Student: A lone tryptophan stands out in the binding site of this target, a tyrosine-type recombinase/integrase from Streptomyces. What meets it?

Tutor: A leucine from a 73-residue minibinder that lays two helices against the site. All structures here, and all verdicts on whether binding rises, falls or holds, come from computation rather than measurement.

Student: The target sequence is: MFTLVADLMTGCGMRNGEAAAVNLNNVVADDVYRIAEQVNQTTREYGRLKHRKASEYRDVPLPASGRHTIEQYADTHGTIDGYLLRHPTDPAKTFPYYAIHNQWRRIKKAGEVEIPKGMVIFGFRHFFASNCLTHNIPITDVAEWMGHRSVDITFKVYRHLMPGSIGRAAKVLDVDLAS

The starting binder, our initial running best, is: GMSSAELQELLRRLQEVSKEFQKELRDYINRERRGDGDDDESDKRLARVVELFHEEVRLQKEVIRELMEIAEQ

Predicted structure:
């Protein structure tokens, strides 16, 4: 369970509620996952994405490791209406956010370590964004996959963090202006 | 395979790098807004910010891998 959630957040940029709603039917291609719903923390029901209209979705990259984790989890534990994660004691109920926090407590105990507050759960999505940028993925794509409303946040800063961006721009512009 | 002591040190190092990255990033942005630095100083500051960014990502990757290994025990 923890590895599945971590793979979805680090590899696909999912929020907690989106990962809680992971569904085998939303693997729409070998390398594409469709984020179409989330578990609403208040109602405990599947619902539309945060700040989105009903039936809106976003397609995100699905690394091969994440796809294999989804498939292996589904083969091992089965699905209910395609959902991989359900309430631990009542499979008729949605997956609760506190189950993720309970897994964190278990891991801290098993590893005999203290994890700084806020570092890891919020850090998984941050890592996804940062890791994409280190691989020269455009920040506008990353922002869309993260479900951000705008790409104007710190664009000047993130542009400087991508290696070789100025050199790539000069090369592309030179080719376009071939005269 | 990492011991708990090694993982704790990795977490400490990650926290330290992350704090230094945020400080250097903020200092760089503030200087650029004021226009106070010369080009050589700005280039040195940006290079340091980029270095810290890549180191933070590398350490995060190691932390994530070790946490997943513990979860699989």
């Amino acid at each position: 369970m923890f590895t599945l959630v971590a793979d979805l957040m680090t590899g696909c940029g999912m929020r907690n509620g989106e990962a809680a709603a992971v569904n085998l039917n939303n693997v729409v291609a070998d390398d594409v996952y469709r984020i179409a719903e989330q578990v609403n923390q208040t109602t405990r029901e599947y619902g539309r994405l945060k700040h989105r209209k009903a039936s809106e979705y976003r397609d995100v990259p699905l690394p091969a490791s994440g796809r294999h984790t989804i498939e292996q989890y589904a083969d091992t534990h089965g699905t209910i209406d395609g959902y991989l994660l359900r309430h631990p004691t009542d499979p008729a109920k949605t997956f609760p956010y506190y189950a993720i926090h309970n897994q964190w407590r278990r891991i801290k105990k098993a590893g005999e370590v203290e994890i700084p507050k806020g570092m890891v759960i919020f850090g998984f999505r941050h890592f996804f964004a940062s890791n994409c940028l280190t691989h020269n993925i455009p920040i506008t794509d990353v922002a869309e996959w993260m479900g951000h409303r705008s790409v104007d946040i710190t664009f000047k800063v993130y542009r400087h963090l991508m290696p070789g961006s100025i050199g790539r721009a000069a090369k592309v512009l030179d080719v376009d202006l071939a005269s | 395979g990492m011991s708990s002591a090694e993982l704790q040190e990795l977490l400490r190092r990650l926290q330290e790098v992350s704090k230094e990255f945020q400080k250097e990033l903020r200092d760089y942005i503030n200087r650029e807004r004021r226009g106070d630095g010369d080009d050589d100083e700005s280039d040195k500051r940006l290079a340091r910010v980029v270095e810290l960014f890549h180191e933070e990502v590398r350490l995060q990757k190691e932390v994530i891998r070790e946490l997943m290994e513990i979860a699989e025990q």

The first candidate has E56P and A71S, in the second helix. Glu56 grazes target His126, while Ala71 rests on target Phe2 and Ile107 and hydrogen-bonds through its backbone to Arg106. Could these replacements boost predicted binding?

Tutor: No, predicted binding falls sharply, and no reliable pose emerges. Proline probably disrupts the helix, and serine may suit its greasy neighbours poorly, but their effects cannot be separated.

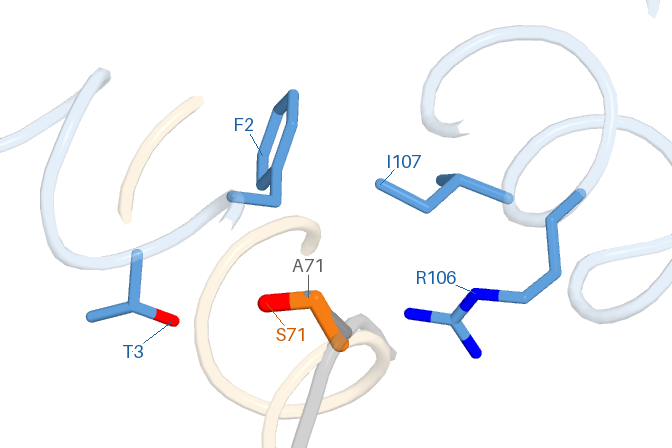
A71S, overlaid on the earlier pose near Phe2, Arg106 and Ile107, with the old side chain gray, the new one orange and target residues blue. These views use one predicted model apiece and draw its polar contacts as dashes; some don't hold up in repeat predictions, and the text doesn't count them.

Student: Leu14, in the first helix, touches target Met119, and Ile70, in the second, touches target Ile107 and Ala110. Is L14F with I70Y expected to bind worse than the running best?

Tutor: Yes, far worse in the prediction, again without a trustworthy pose. One or both rings may be too bulky for spaces that fit aliphatic side chains.

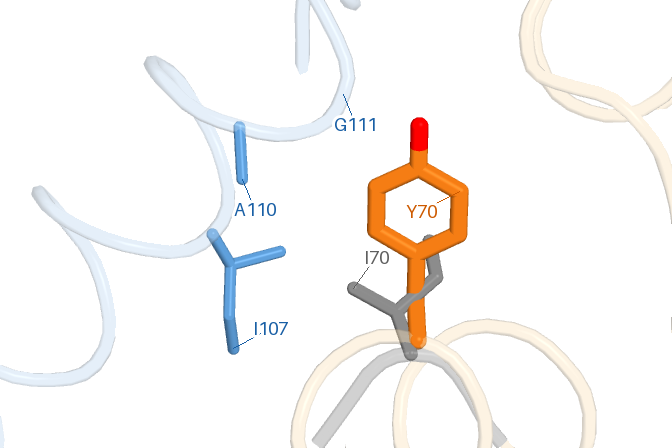
I70Y beside target Ile107, Ala110 and Gly111.

Student: Val57, midway along the second helix, lies against target Ser130 and Thr134. Does V57H compromise modelled binding?

Tutor: No, it is a large predicted improvement and becomes the running best. Histidine keeps both contacts, reaches target Phe127 and Asn131, and hydrogen-bonds to Ser130. A ring with polar nitrogens seems well matched to this partly aromatic, partly polar patch. Elsewhere, binder Glu32 gains a salt bridge to target Lys156.

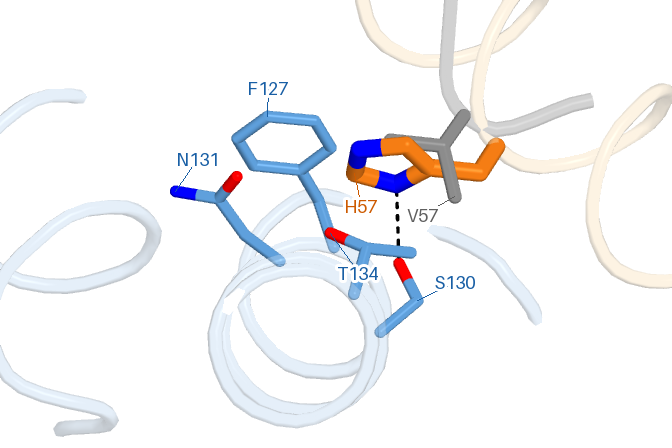
V57H among target Phe127, Ser130, Asn131 and Thr134.

Student: Could H57I with E72L strengthen predicted binding? It replaces that histidine and Glu72, which brushes target Thr3 near the binder's end.

Tutor: No, it is expected to weaken binding greatly. Leu72 settles against Thr3, but Ile57 touches only Ser130 and Thr134, as valine did. Losing the ring's reach and hydrogen bond is the probable cause, though two residues change.

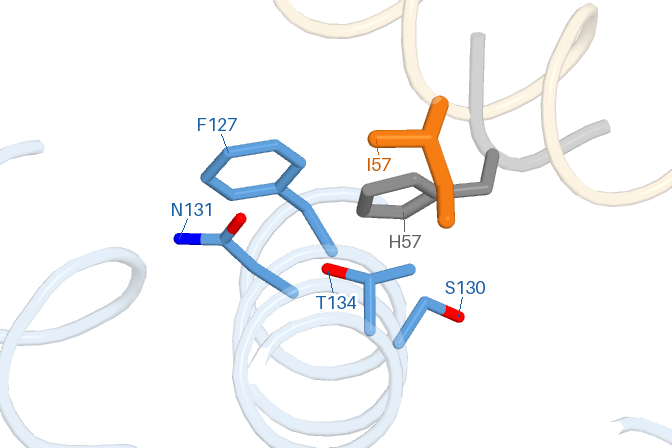
H57I with target Phe127, Ser130, Asn131 and Thr134.

Student: Gln22, in the first helix, has no lasting target contact, and Val49, in the second, touches target Val157. Would you expect Q22R with V49A to bind worse?

Tutor: No, the prediction is about the same, so the running best stands. Arg22 only skims target His126 and Asp152, and Ala49 skims Val157. Both positions appear peripheral.

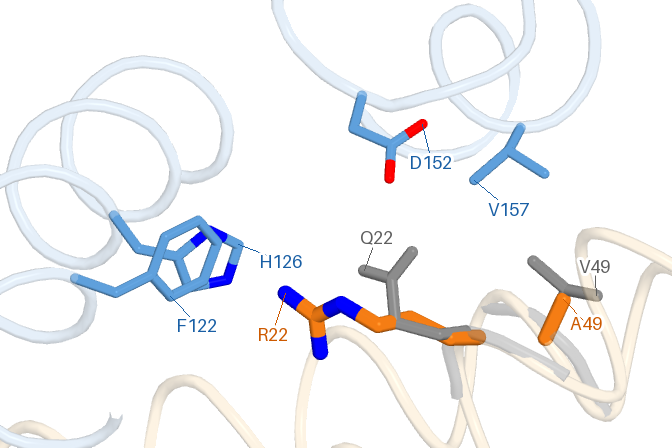
Q22R and V49A near target His126, Asp152 and Val157.

Student: In the second helix, Leu46 contacts target Val157 and His160, and Phe53 covers target Ser130, Leu133, Thr134 and Leu161. Does L46I with F53M compromise computed binding?

Tutor: Yes, predicted binding is weaker. Ile46 keeps the same partners, whereas Met53 holds Leu161 and finds Ile153 but lets go of the rest. That suggests a flexible chain cannot cover what the broad ring does, although neither replacement is isolated.

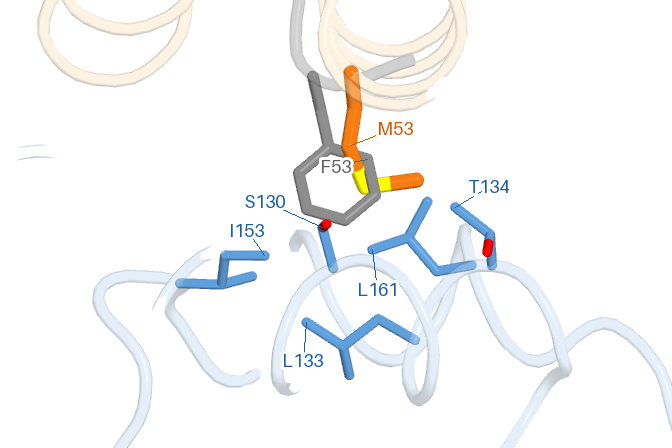
F53M amid target Ser130, Leu133, Thr134, Ile153 and Leu161.

Student: Could L46M alone, at that contact with Val157 and His160, improve predicted binding?

Tutor: No, modelled binding stays level, and leucine remains. Methionine keeps both partners and adds target Lys156, so this position seems to accept more than one hydrophobic shape.

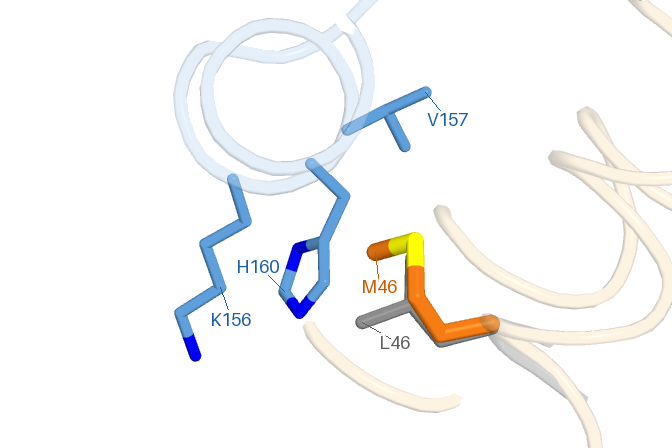
L46M against target Lys156, Val157 and His160.

Student: Ile70 now sits on target Ile107, Ala110 and Gly111. Should we expect I70V to bind worse?

Tutor: No, it is predicted to bind about equally, and is not carried forward. Valine reaches the same residues, so isoleucine's extra carbon apparently adds little.

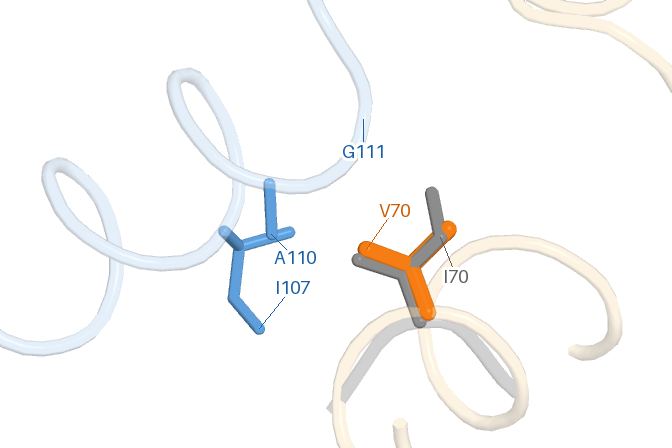
I70V next to target Ile107, Ala110 and Gly111.

Student: Ile29, in the first helix, touches target Thr154, and Gln60, in the second, leans on target Phe127. Does I29L with Q60N compromise modelled binding?

Tutor: No, it improves predicted binding, and both replacements join the running best. Leu29 still meets Thr154, while Asn60 only grazes target Gly123, His126 and Phe127. These contacts do not explain the gain. Leucine's greater preference for helices might contribute.

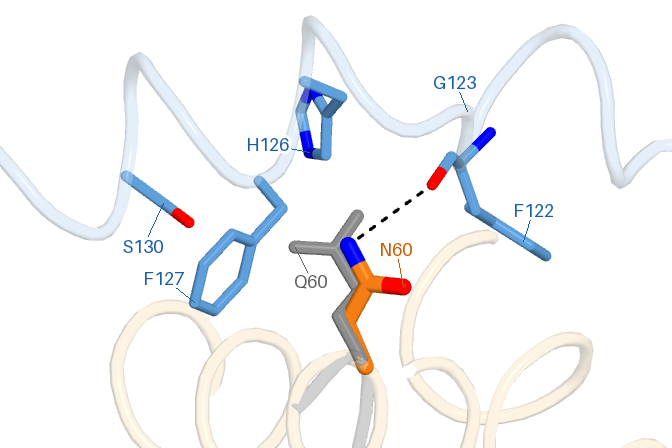
Q60N near target Gly123, His126 and Phe127.

Student: Could F53H boost computed binding? Phe53 currently spans target Ser130, Leu133, Thr134, Ile153 and Leu161.

Tutor: No, it is predicted to reduce binding. Histidine keeps Ser130 and Leu161 and hydrogen-bonds to Thr134, but loses Leu133 and Ile153. As with methionine, the coverage shrinks, suggesting that a broad nonpolar ring is worth more here than a hydrogen bond.

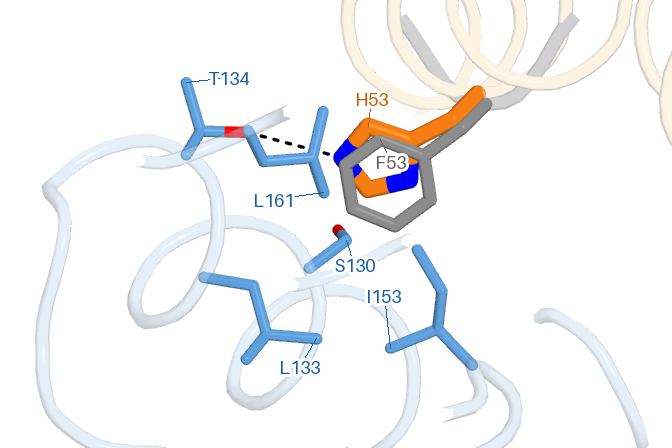
F53H surrounded by target Ser130, Leu133, Thr134, Ile153 and Leu161.

Student: Ile64, in the second helix, nestles among target Thr10, Phe124 and Phe127, and Glu72 still brushes Thr3. Is I64W with E72L expected to bind worse?

Tutor: Yes, much worse by prediction. Trp64 keeps the phenylalanines and reaches target Trp104 and Gly123, but leaves Thr10, while Leu72 lies on Thr3. The large ring may crowd its pocket. However, both candidates containing E72L fare badly, so that replacement could share the blame.

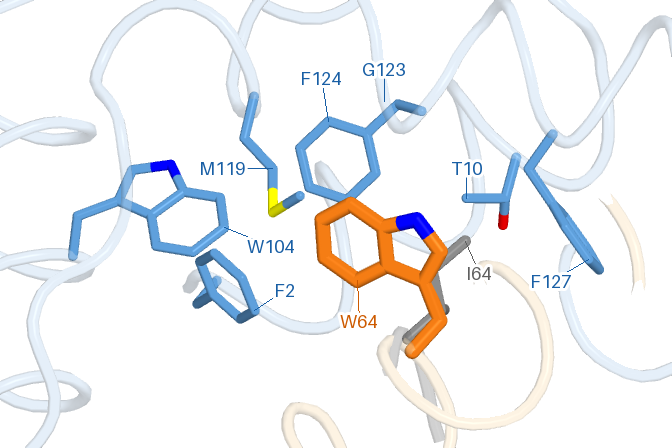
I64W with target Thr10, Trp104, Gly123, Phe124 and Phe127.

Student: At the start of the first helix, Ser4 touches target Glu112 and hydrogen-bonds to the backbone of Gly111. Ala71 rests on target Phe2 and Ile107. Does S4H with A71D compromise modelled binding?

Tutor: Yes, the predicted loss is large. Yet His4 hydrogen-bonds to target Glu112 and the Ala110 backbone, and Asp71 gains hydrogen bonds to Thr3 and a salt bridge to Arg106. Stripping water from a charge pressed against Phe2 and Ile107 may cost more than those bonds repay, though His4 could also be responsible.

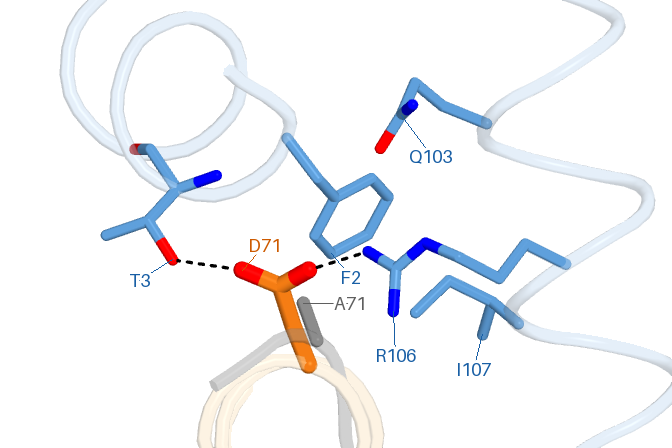
A71D beside target Phe2, Thr3, Arg106 and Ile107.

Student: Leu67, in the second helix, is the leucine on the target's tryptophan, Trp104. Could L67K strengthen computed binding?

Tutor: No, predicted binding drops steeply, with no dependable pose. Lysine can pair favorably with aromatic rings, but here it probably buries a charge in a hydrophobic pocket.

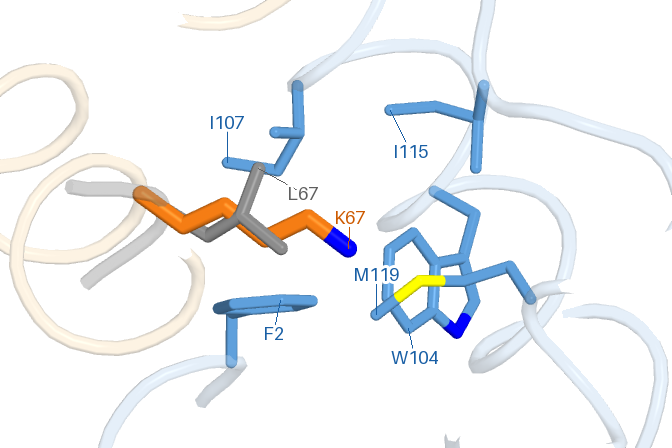
L67K, overlaid on the earlier pose among target Phe2, Trp104, Ile107, Ile115 and Met119.

Student: In the first helix, Leu29 touches target Thr154 and Glu32 forms the salt bridge with Lys156. Would L29M with E32Q be expected to bind worse?

Tutor: No, it is predicted to bind about the same, and the running best is unchanged. Neither new residue holds a stable target contact, so those interactions seem dispensable, perhaps because they lie at the wet edge of the interface.

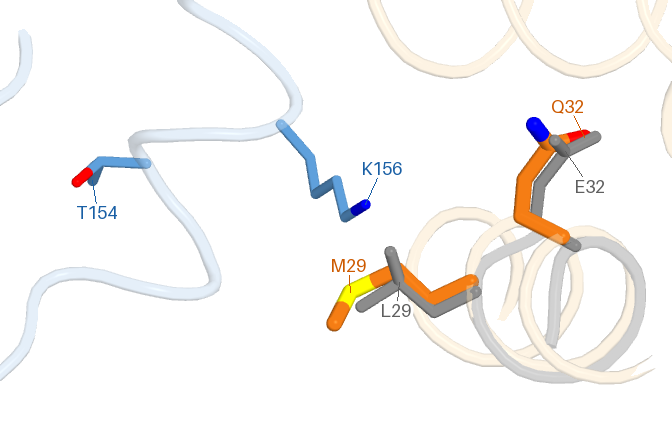
L29M and E32Q near target Thr154 and Lys156.

Student: Gln15, in the first helix, lies on target Pro116, and Glu56 now hydrogen-bonds to target His126. Does Q15E with E56D compromise modelled binding?

Tutor: No, it is a predicted improvement and the new running best. Glu15 and Asp56 keep those same interactions, while binder Leu46 gains target Lys156 and binder Ile64 gains target Met119. The binder may seat more snugly, but the contacts do not show which replacement helps.

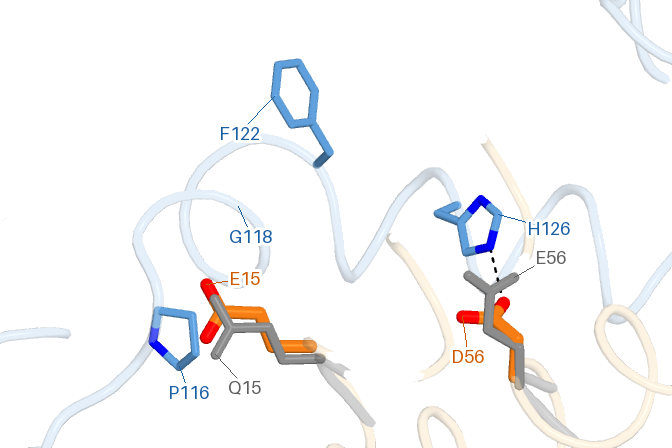
Q15E and E56D with target Pro116 and His126.

Student: Could D56E with H57N boost predicted binding? Asp56 bonds to target His126, and His57 spans target Phe127, Ser130, Asn131 and Thr134.

Tutor: No, it is predicted to reduce binding substantially. Glu56 still bonds to His126, and Asn57 keeps the hydrogen bond to Ser130 but loses Phe127. Valine and isoleucine miss Phe127 too, which suggests that the histidine ring matters beyond its hydrogen bond. Reverting position 56 may add to the loss.

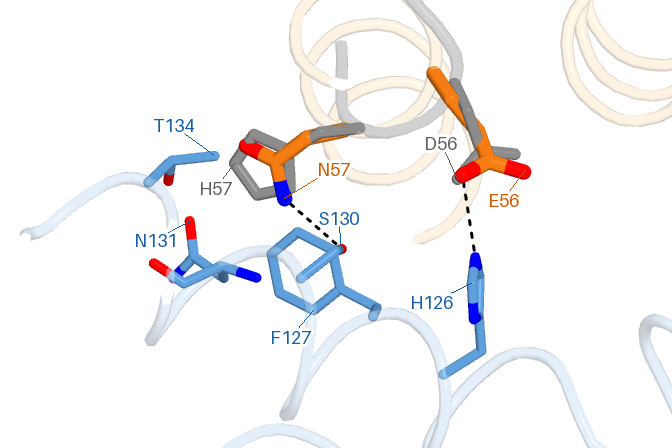
D56E and H57N beside target His126, Phe127, Ser130, Asn131 and Thr134.

Student: Which design comes out best overall?

Tutor: The one carrying Q15E, I29L, E56D, V57H and Q60N. It is predicted to bind far better than the start, with a confidently modelled interface in which binder Asn60 hydrogen-bonds to the backbone of target Gly123.

Its sequence is: GMSSAELQELLRRLEEVSKEFQKELRDYLNRERRGDGDDDESDKRLARVVELFHEDHRLNKEVIRELMEIAEQ

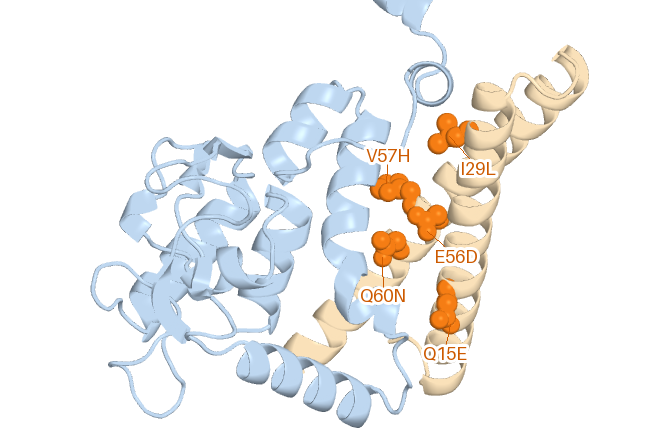
The final complex, with the target pale blue, the binder pale orange and side chains that differ from the start as orange spheres.

Student: So what does this target want from a binder?

Tutor: The predictions favor an intact second helix carrying most of the interface. The clearest preferences are histidine at binder position 57, reaching target Phe127 and bonding to Ser130, phenylalanine at 53, over target Leu133 and Leu161, and leucine at 67, against target Trp104. Moderate aliphatic side chains suit 46, 64 and 70, and alanine suits 71. Asp56 and Asn60 supply short polar contacts, although each arrives with a second replacement. Positions 22, 29, 32 and 49 look more forgiving.

The predictions argue against a charge at 67 or thinner coverage at 53 and 57. From paired replacements, they also caution against proline at 56, bulky rings at 14, 64 and 70, and polar side chains at 71. Extra hydrogen bonds do not appear to make up for a poorer hydrophobic fit.